# Side-chain choices in a minibinder against a gammaproteobacterial immunity protein

An aspartate projects from a helix of our target, an immunity protein from Gammaproteobacteria, with prolines to one side and a hydrophobic stretch of valine and phenylalanine to the other. A 73-residue minibinder covers this surface with its third and fourth helices and the loop between them.

Target sequence: MIDFEGIYKNESVEDVLLHFAPRTPYPNIDRMYVQYNFDVVGKDQLYPALAKLLREGKLVKDDKGHTLKGPNWKAPAFVTEKKYGIE

Starting binder: MTADEIIRALERGEVKTPEALKKFATEVVASGKVSKEQASKIANLARYAFFNNPKDYFKAWPSIELFFEIVQQ

Modelled complex:
């Protein structure tokens, strides 16, 4: 069982995006922040973090607008350490 | 419709569908008269308006996203 609340409350916005943006549409991530950590979206921190990761080549968009792992992508620590029930 | 009018409509619960939000957002953004503060407030109010219905949240997203571009300028 994945502890989504723990992830969205405790991990940096960039690390959340590195893991989830290639796996789910952006509005789902936005809505998870509304539920678990509204300050992130309420203070407009989420969209600029995505834009930064795209500029750095850590995420890329395909021709349909889907977000994929970029050439500079690296799994965030909470994933490699298998925290929150992530395999 | 002005940015302040959308804010008041959202606060009053008068923007009930993603289609209504799209109409209003398109008009206001085209006006060019939306401050960063107003855009941020509209985006936040729209999130609250559609949060409890995931399908509507997804449908509203393109309209909400228009305001992100203003916030980032």
């Amino acid at each position: 069982m994945i502890d989504f609340e723990g992830i969205y409350k405790n991990e940096s916005v960039e690390d959340v995006l590195l893991h989830f943006a290639p796996r789910t549409p952006y509005p789902n991530i936005d809505r998870m922040y509304v539920q678990y950590n509204f300050d992130v979206v309420g203070k407009d921190q989420l969209y600029p973090a995505l834009a930064k990761l795209l500029r750095e080549g850590k995420l890329v968009k395909d021709d349909k607008g889907h977000t994929l792992k970029g050439p500079n992508w690296k799994a965030p620590a909470f994933v490699t350490e298998k925290k929150y029930g992530i395999e | 419709m002005t940015a302040d009018e959308i804010i008041r409509a959202l606060e009053r619960g008068e923007v009930k569908t993603p289609e209504a939000l799209k109409k209003f957002a398109t008009e206001v953004v085209a006006s060019g008269k939306v401050s960063k503060e107003q855009a941020s407030k509209i985006a936040n109010l729209a999130r609250y308006a559609f949060f409890n219905n995931p399908k509507d949240y997804f449908k509203a997203w393109p309209s909400i996203e228009l305001f992100f571009e203003i916030v980032q300028q």

All structures and binding outcomes here are computed, not measured. Each mutant is built on and compared with the working design, meaning the best binder so far.

## Mutant 1: p.Arg47Phe

Binder Arg47, on helix 3, forms a salt bridge with target Asp30 and lies against Val34 and Val41. Relative to the working design, p.Arg47Phe is predicted to strongly disfavor complex formation. No reliable binding pose emerges. A ring might suit the valines, but it cannot pair with the carboxylate, which probably explains the loss.

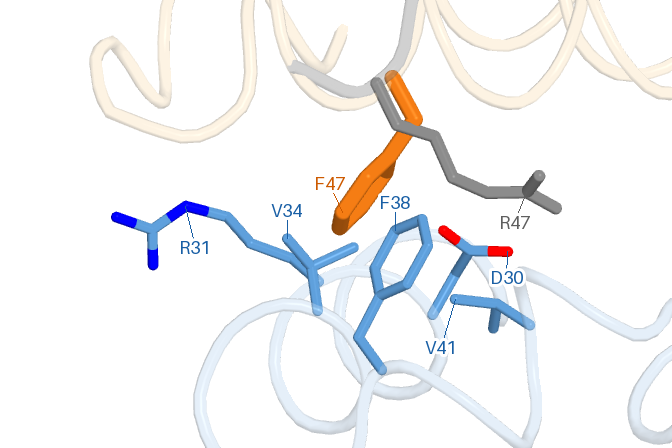
The p.Arg47Phe mutant laid onto the earlier pose, with the old side chain gray, the new one orange, and target Asp30, Arg31, Val34, Phe38 and Val41 blue. The close-ups each come from a single predicted structure, whose polar contacts are dashed; the text goes by what most predictions agree on, which may be fewer bonds.

## Mutant 2: p.Gln72Asn

Binder Gln72, on helix 4, rests against target Tyr47 and Pro48. In the model, p.Gln72Asn seems to leave affinity intact, and the working design is unchanged. The shorter amide only grazes target Asp44, Tyr47 and Pro48, suggesting that the glutamine's packing contributes little here.

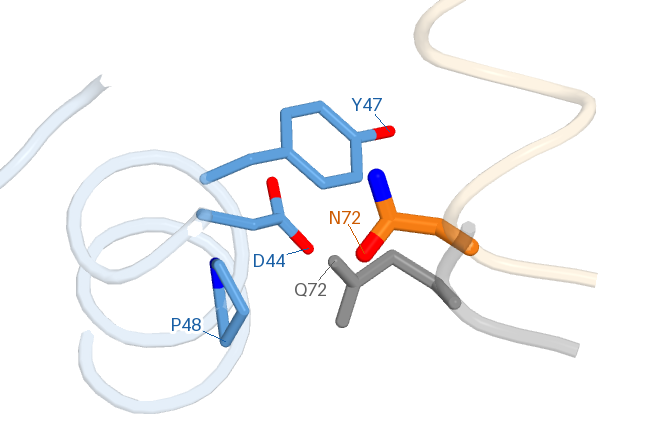
The p.Gln72Asn site beside target Asp44, Tyr47 and Pro48.

## Mutant 3: p.Phe51Asn

In the binder's loop, Phe51 contacts target Arg31, Val34 and Gln35, and its backbone hydrogen-bonds to Arg31. When it comes to p.Phe51Asn, predicted binding stays about where it was, so Phe51 remains. Asparagine preserves the backbone bond and the Val34 contact, which may be all this position needs.

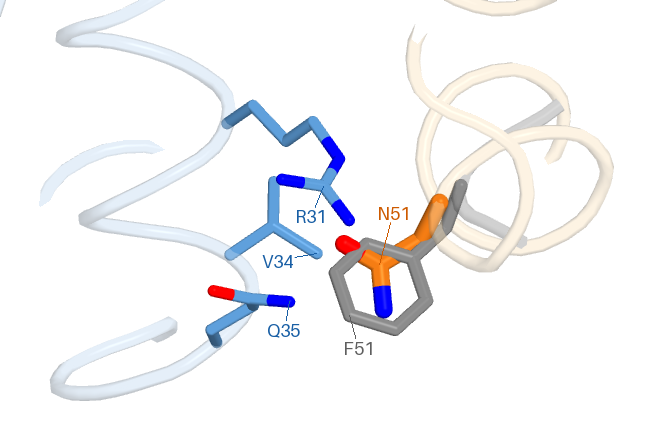
The p.Phe51Asn site with target Arg31, Val34 and Gln35.

## Mutant 4: p.Phe58Met

Binder Phe58, on helix 4, sits against target Pro27. The computed verdict on p.Phe58Met is a large improvement, and it enters the working design.

Methionine reaches both Pro25 and Pro27 of the target, perhaps because a flexible chain settles more easily around their rings. Elsewhere, binder Tyr48 picks up target Val34 and binder Tyr57 picks up Pro27, while binder Ser40 and Asn44 lose their hydrogen bonds to the target. The gain may therefore reflect a wider resettling of the interface.

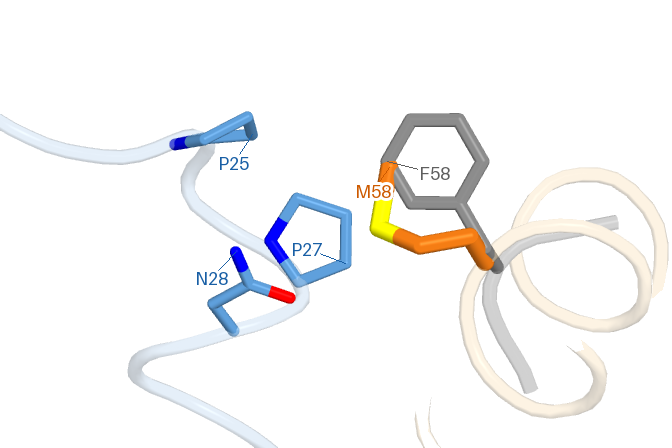
The p.Phe58Met site near target Pro25, Pro27 and Asn28.

## Mutant 5: p.Arg47Gln

Binder Arg47 still pairs with target Asp30 and leans on Val34 and Val41. Under p.Arg47Gln, the interface is expected to become much weaker. The binder can no longer be placed with confidence. Glutamine is polar but shorter and neutral, so hydrogen-bonding capacity alone appears insufficient.

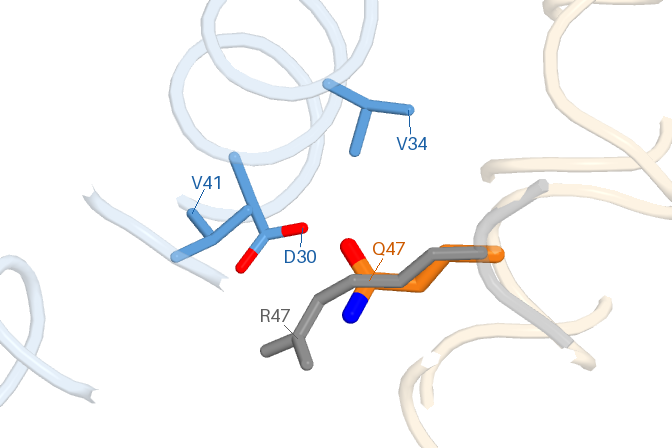
The p.Arg47Gln mutant superposed on the earlier pose, with target Asp30, Val34 and Val41.

## Mutant 6: p.Asn44Thr

Binder Asn44, on helix 3, now touches only target Phe38. With p.Asn44Thr, the binder is predicted to fall far short of the working design. Threonine keeps that contact and binder Phe51 gains one with target Arg31, but binder Arg47 slips off target Val41. That disturbance may matter, though the contacts hardly explain so large a drop.

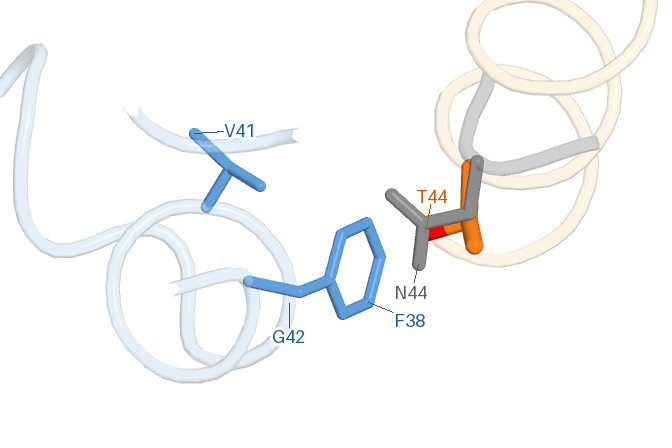
The p.Asn44Thr site facing target Phe38, Val41 and Gly42.

## Mutant 7: p.Phe68Ile

Binder Phe68, on helix 4, meets the ring of target Tyr47. Relative to the working design, p.Phe68Ile is predicted to favor complex formation, and it is carried forward.

Isoleucine holds on to Tyr47. Binder Val71 now reaches target Asp44 and binder Gln72 reaches Pro48, although the loop loses its contact with target Gln35. A smaller hydrophobe plausibly lets the end of helix 4 sit closer.

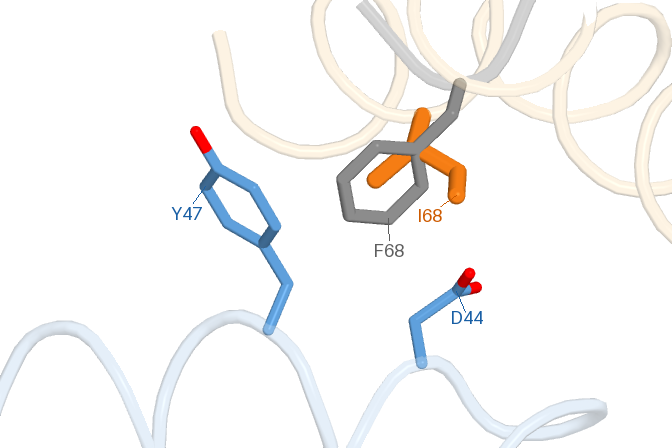
The p.Phe68Ile site with target Asp44 and Tyr47.

## Mutant 8: p.Gln72Asn

With Met58 and Ile68 in place, binder Gln72 lies against target Tyr47 and Pro48. In this background, p.Gln72Asn seems to enhance modelled affinity, and it joins the working design.

Asn72 hydrogen-bonds to target Asp44 while still touching Tyr47. On helix 3, binder Asn44 and Arg47 gain hydrogen bonds to the target backbone at Gly42 and Val41, respectively. The same mutation is neutral in the starting binder, so the intervening changes probably position the shorter amide to bond.

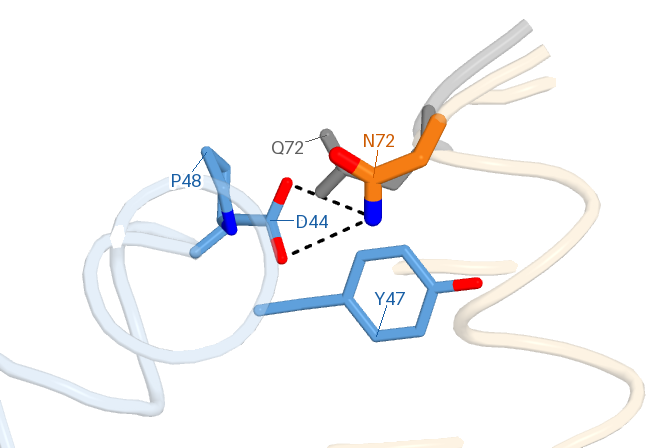
The p.Gln72Asn site among target Asp44, Tyr47 and Pro48.

## Mutant 9: p.Asn44Trp

Binder Asn44 now combines packing against target Phe38 with a bond to the Gly42 backbone. As for p.Asn44Trp, predicted binding gets worse. Tryptophan still touches Phe38, but the bonds to the target backbone at Gly42 and Val41 both disappear. New packing by binder Phe51 and Glu69 does not compensate, and the indole may simply be too bulky.

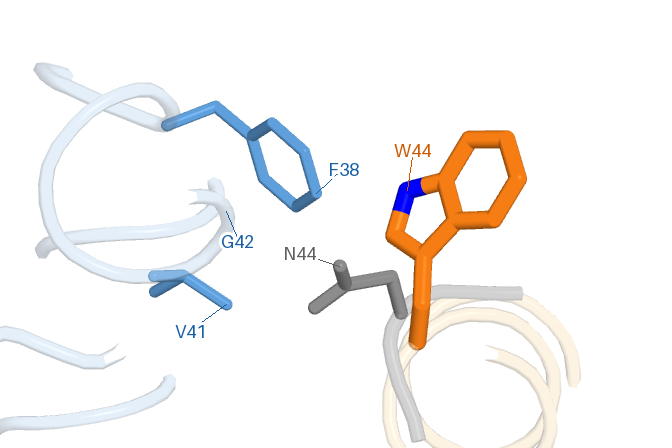
The p.Asn44Trp site beside target Phe38, Val41 and Gly42.

## Mutant 10: p.Tyr57Gln

Binder Tyr57, on helix 4, hydrogen-bonds to target Asp30 and lies along Arg31. The computed result for p.Tyr57Gln is a major setback. Glutamine touches Arg31 and even hydrogen-bonds to it, but gives up Asp30. A bond to the arginine is apparently a poor substitute for a rigid ring that carries a hydroxyl to the aspartate.

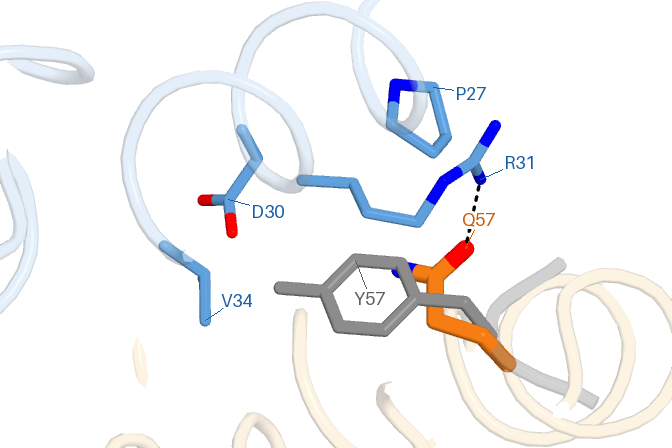
The p.Tyr57Gln site with target Pro27, Asp30, Arg31 and Val34.

## Mutant 11: p.Tyr57Ala

Here the same binder tyrosine, spanning target Asp30 and Arg31, is cut back to a methyl group. Under p.Tyr57Ala, the modelled interface becomes far weaker. Alanine still touches Arg31 but cannot bond to Asp30. Binder Pro54 also leaves Arg31, and target Asp44 switches its hydrogen bond from binder Asn72 to Ser40. Both tyrosine replacements lose the ring and the Asp30 bond, a likely common cause.

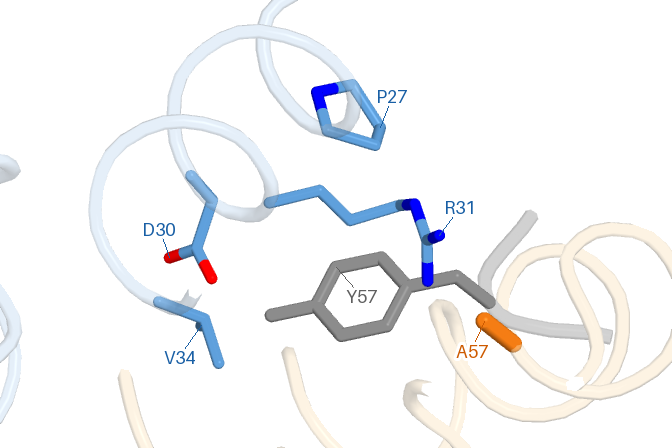
The p.Tyr57Ala site near target Pro27, Asp30, Arg31 and Val34.

## Mutant 12: p.Arg47Asn

Binder Arg47 now bonds to the backbone of target Val41, in addition to its Asp30 salt bridge and valine packing. With p.Arg47Asn, the binder is predicted to underperform the working design by a wide margin. No convincing pose results, presumably because a short neutral amide offers neither the charge nor the span to link these partners.

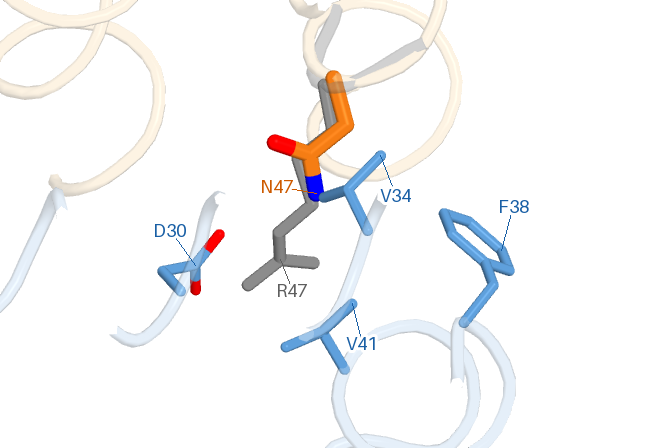
The p.Arg47Asn mutant overlaid on the earlier pose, with target Asp30, Val34, Phe38 and Val41.

## Mutant 13: p.Asn44Val

Binder Asn44, touching target Phe38 and bonded to Gly42, gives way to a small hydrophobe. The model suggests that p.Asn44Val leaves complex formation essentially unaffected, and Asn44 stays. Valine retains Phe38 and forfeits the same backbone bonds as tryptophan, while binder Arg47, Phe51 and Glu69 add packing. Those bonds thus look dispensable, which points to size as tryptophan's problem.

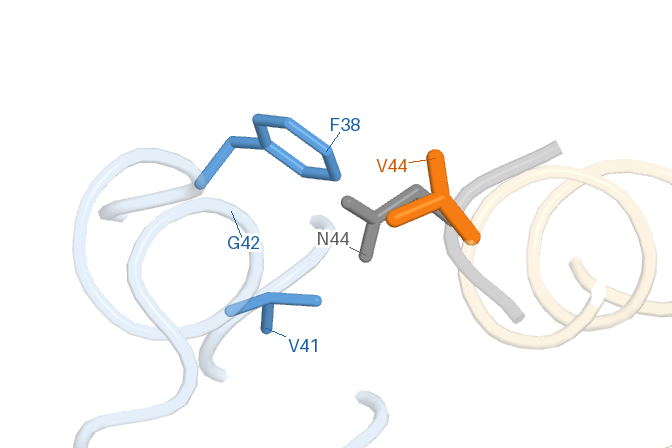
The p.Asn44Val site facing target Phe38, Val41 and Gly42.

## Mutant 14: p.Asn72Leu

Binder Asn72 bonds to target Asp44 and contacts Tyr47. In the prediction, p.Asn72Leu seems to diminish affinity. Leucine keeps the tyrosine contact but has no donor for the carboxylate, the likely source of the penalty. Binder Asn44 also loses its bond to target Gly42, and a new one from binder Glu65 to target Tyr47 does not make up the difference.

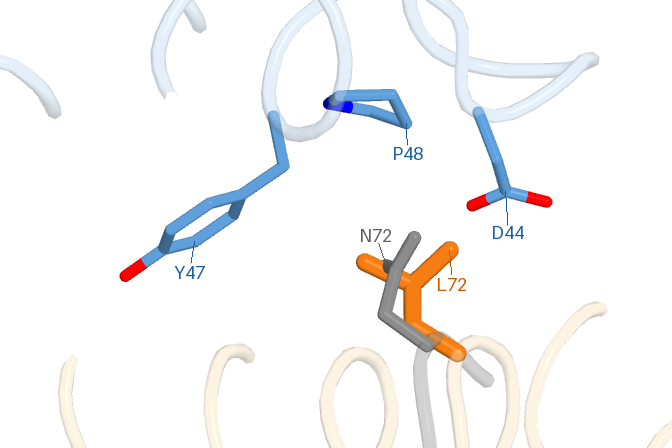
The p.Asn72Leu site with target Asp44, Tyr47 and Pro48.

## Mutant 15: p.Asn44Thr

This time threonine replaces a binder Asn44 that engages both Phe38 and the Gly42 backbone of the target. When it comes to p.Asn44Thr here, computed binding holds roughly steady, and the mutation is not adopted. As with valine, the Phe38 contact survives and the bonds to target Gly42 and Val41 go. Binder Arg47 now keeps its packing against Val41, which may be why threonine is tolerated better than in mutant 6.

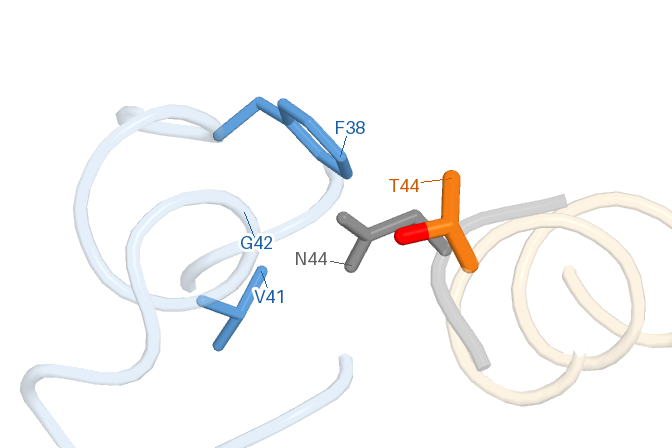
The p.Asn44Thr site next to target Phe38, Val41 and Gly42.

## Mutant 16: p.Met58Tyr

Binder Met58 covers target Pro25 and Pro27. The predicted verdict on p.Met58Tyr is a neutral change, so methionine remains. Tyrosine touches both prolines too. Aromatic rings often stack well on proline, and this one seems to serve as well as the flexible thioether.

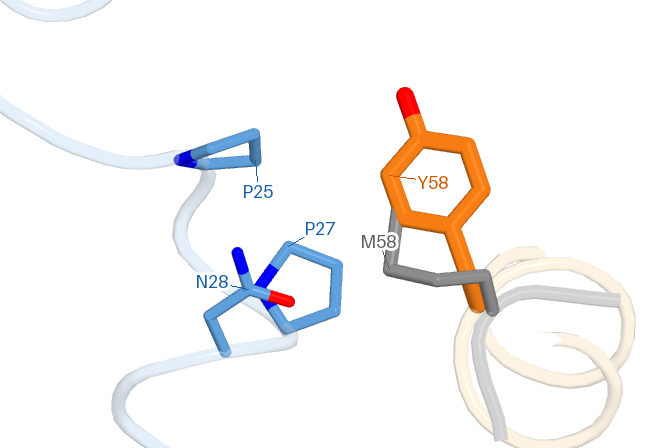
The p.Met58Tyr site beside target Pro25, Pro27 and Asn28.

## Mutant 17: p.Ile68Trp

Binder Ile68 nestles against target Tyr47. Under p.Ile68Trp, the interface is expected to weaken sharply. Tryptophan keeps Tyr47 and adds a hydrogen bond to target Asp44. However, binder Val71 loses Asp44, binder Asn72 loses Tyr47, and binder Arg47 loses its bond to target Val41. The large ring probably props its neighbors away from the surface.

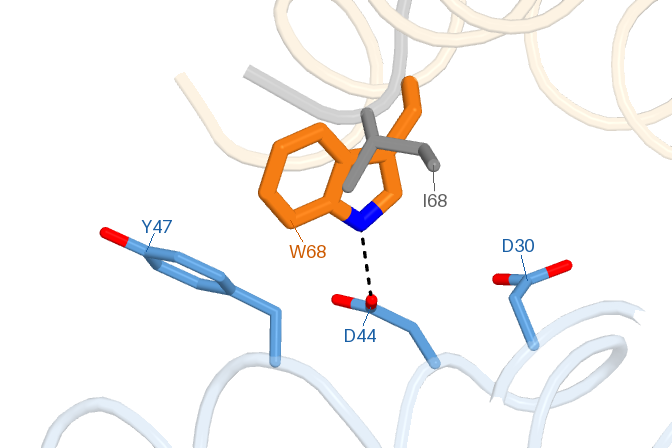
The p.Ile68Trp site with target Asp30, Asp44 and Tyr47.

## Mutant 18: p.Trp61Leu

Binder Trp61, on helix 4, spreads over target Tyr26, Pro27 and Asp30. With p.Trp61Leu, the binder is predicted to underperform the working design. Leucine reaches the same residues, and binder Phe51 and Tyr57 even gain packing, so the contacts do not explain the decline. The broad indole may cover this patch more fully.

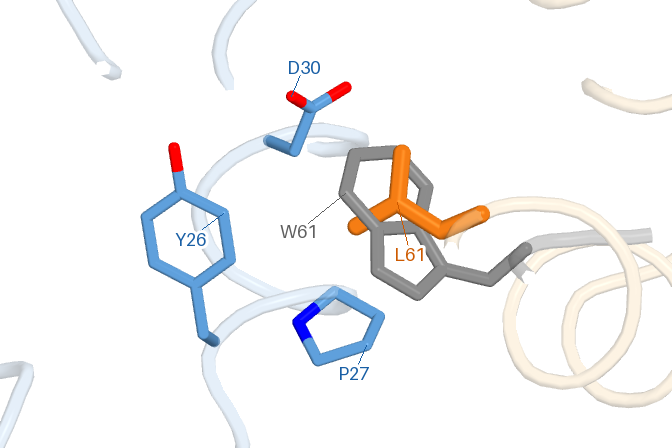
The p.Trp61Leu site against target Tyr26, Pro27 and Asp30.

## Mutant 19: p.Met58Phe

Binder Met58, lying on target Pro25 and Pro27, reverts to the starting residue. Relative to the working design, p.Met58Phe is predicted to leave complex formation about the same, and Met58 is retained. Phenylalanine now reaches both prolines, whereas in the starting binder it touches only Pro27. Methionine's earlier advantage therefore seems to depend on the surrounding sequence.

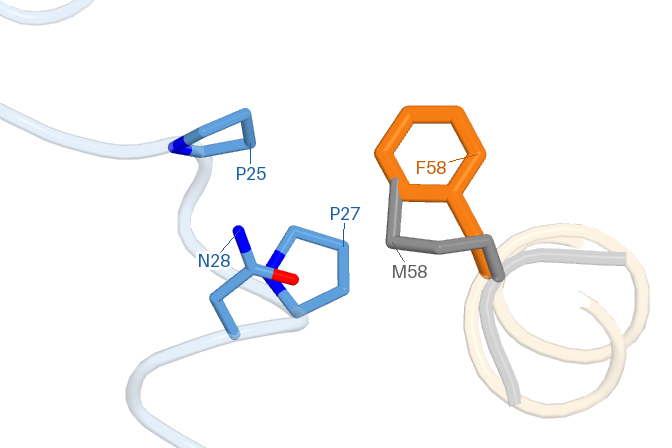
The p.Met58Phe site near target Pro25, Pro27 and Asn28.

## The best design: p.Phe58Met + p.Phe68Ile + p.Gln72Asn

Final binder: MTADEIIRALERGEVKTPEALKKFATEVVASGKVSKEQASKIANLARYAFFNNPKDYMKAWPSIELFIEIVNQ

This is mutant 8, the best of the series. Its interface is modelled with confidence, and its predicted binding is far better than that of the starting binder.

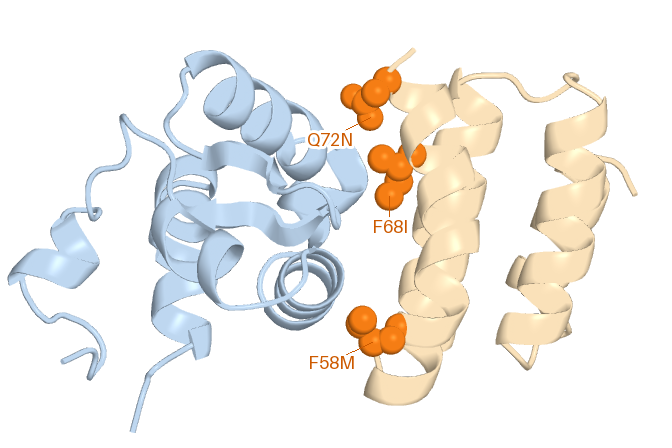
The whole final complex, with the target pale blue, the binder pale orange, and the side chains that differ from the start as orange spheres.

## What this target wants from a binder

Above all, the predictions favor engaging target Asp30 with both a salt bridge from binder Arg47 and a hydrogen bond from binder Tyr57. Every replacement tried at either position carries a large predicted cost. Alongside them, the broad ring of binder Trp61 is preferred to leucine.

Around target Asp44 and Tyr47, the predictions favor a compact hydrophobe, isoleucine, at binder position 68 and a short hydrogen-bond donor, asparagine, at 72. At the proline end, binder position 58 does well when it covers both Pro25 and Pro27 of the target, as methionine, phenylalanine and tyrosine all do in the final background. There, binder position 44 accepts asparagine, valine or threonine against target Phe38. Binder position 51 bonds through its backbone and tolerates asparagine, at least in the starting design.

The predictions argue against removing the charge at binder position 47, shrinking the aromatics at 57 or 61, placing tryptophan at 44 or 68, or using leucine at 72. They also favor judging positions 44, 58 and 72 in context, since the same choice of residue fares differently as the rest of the binder changes.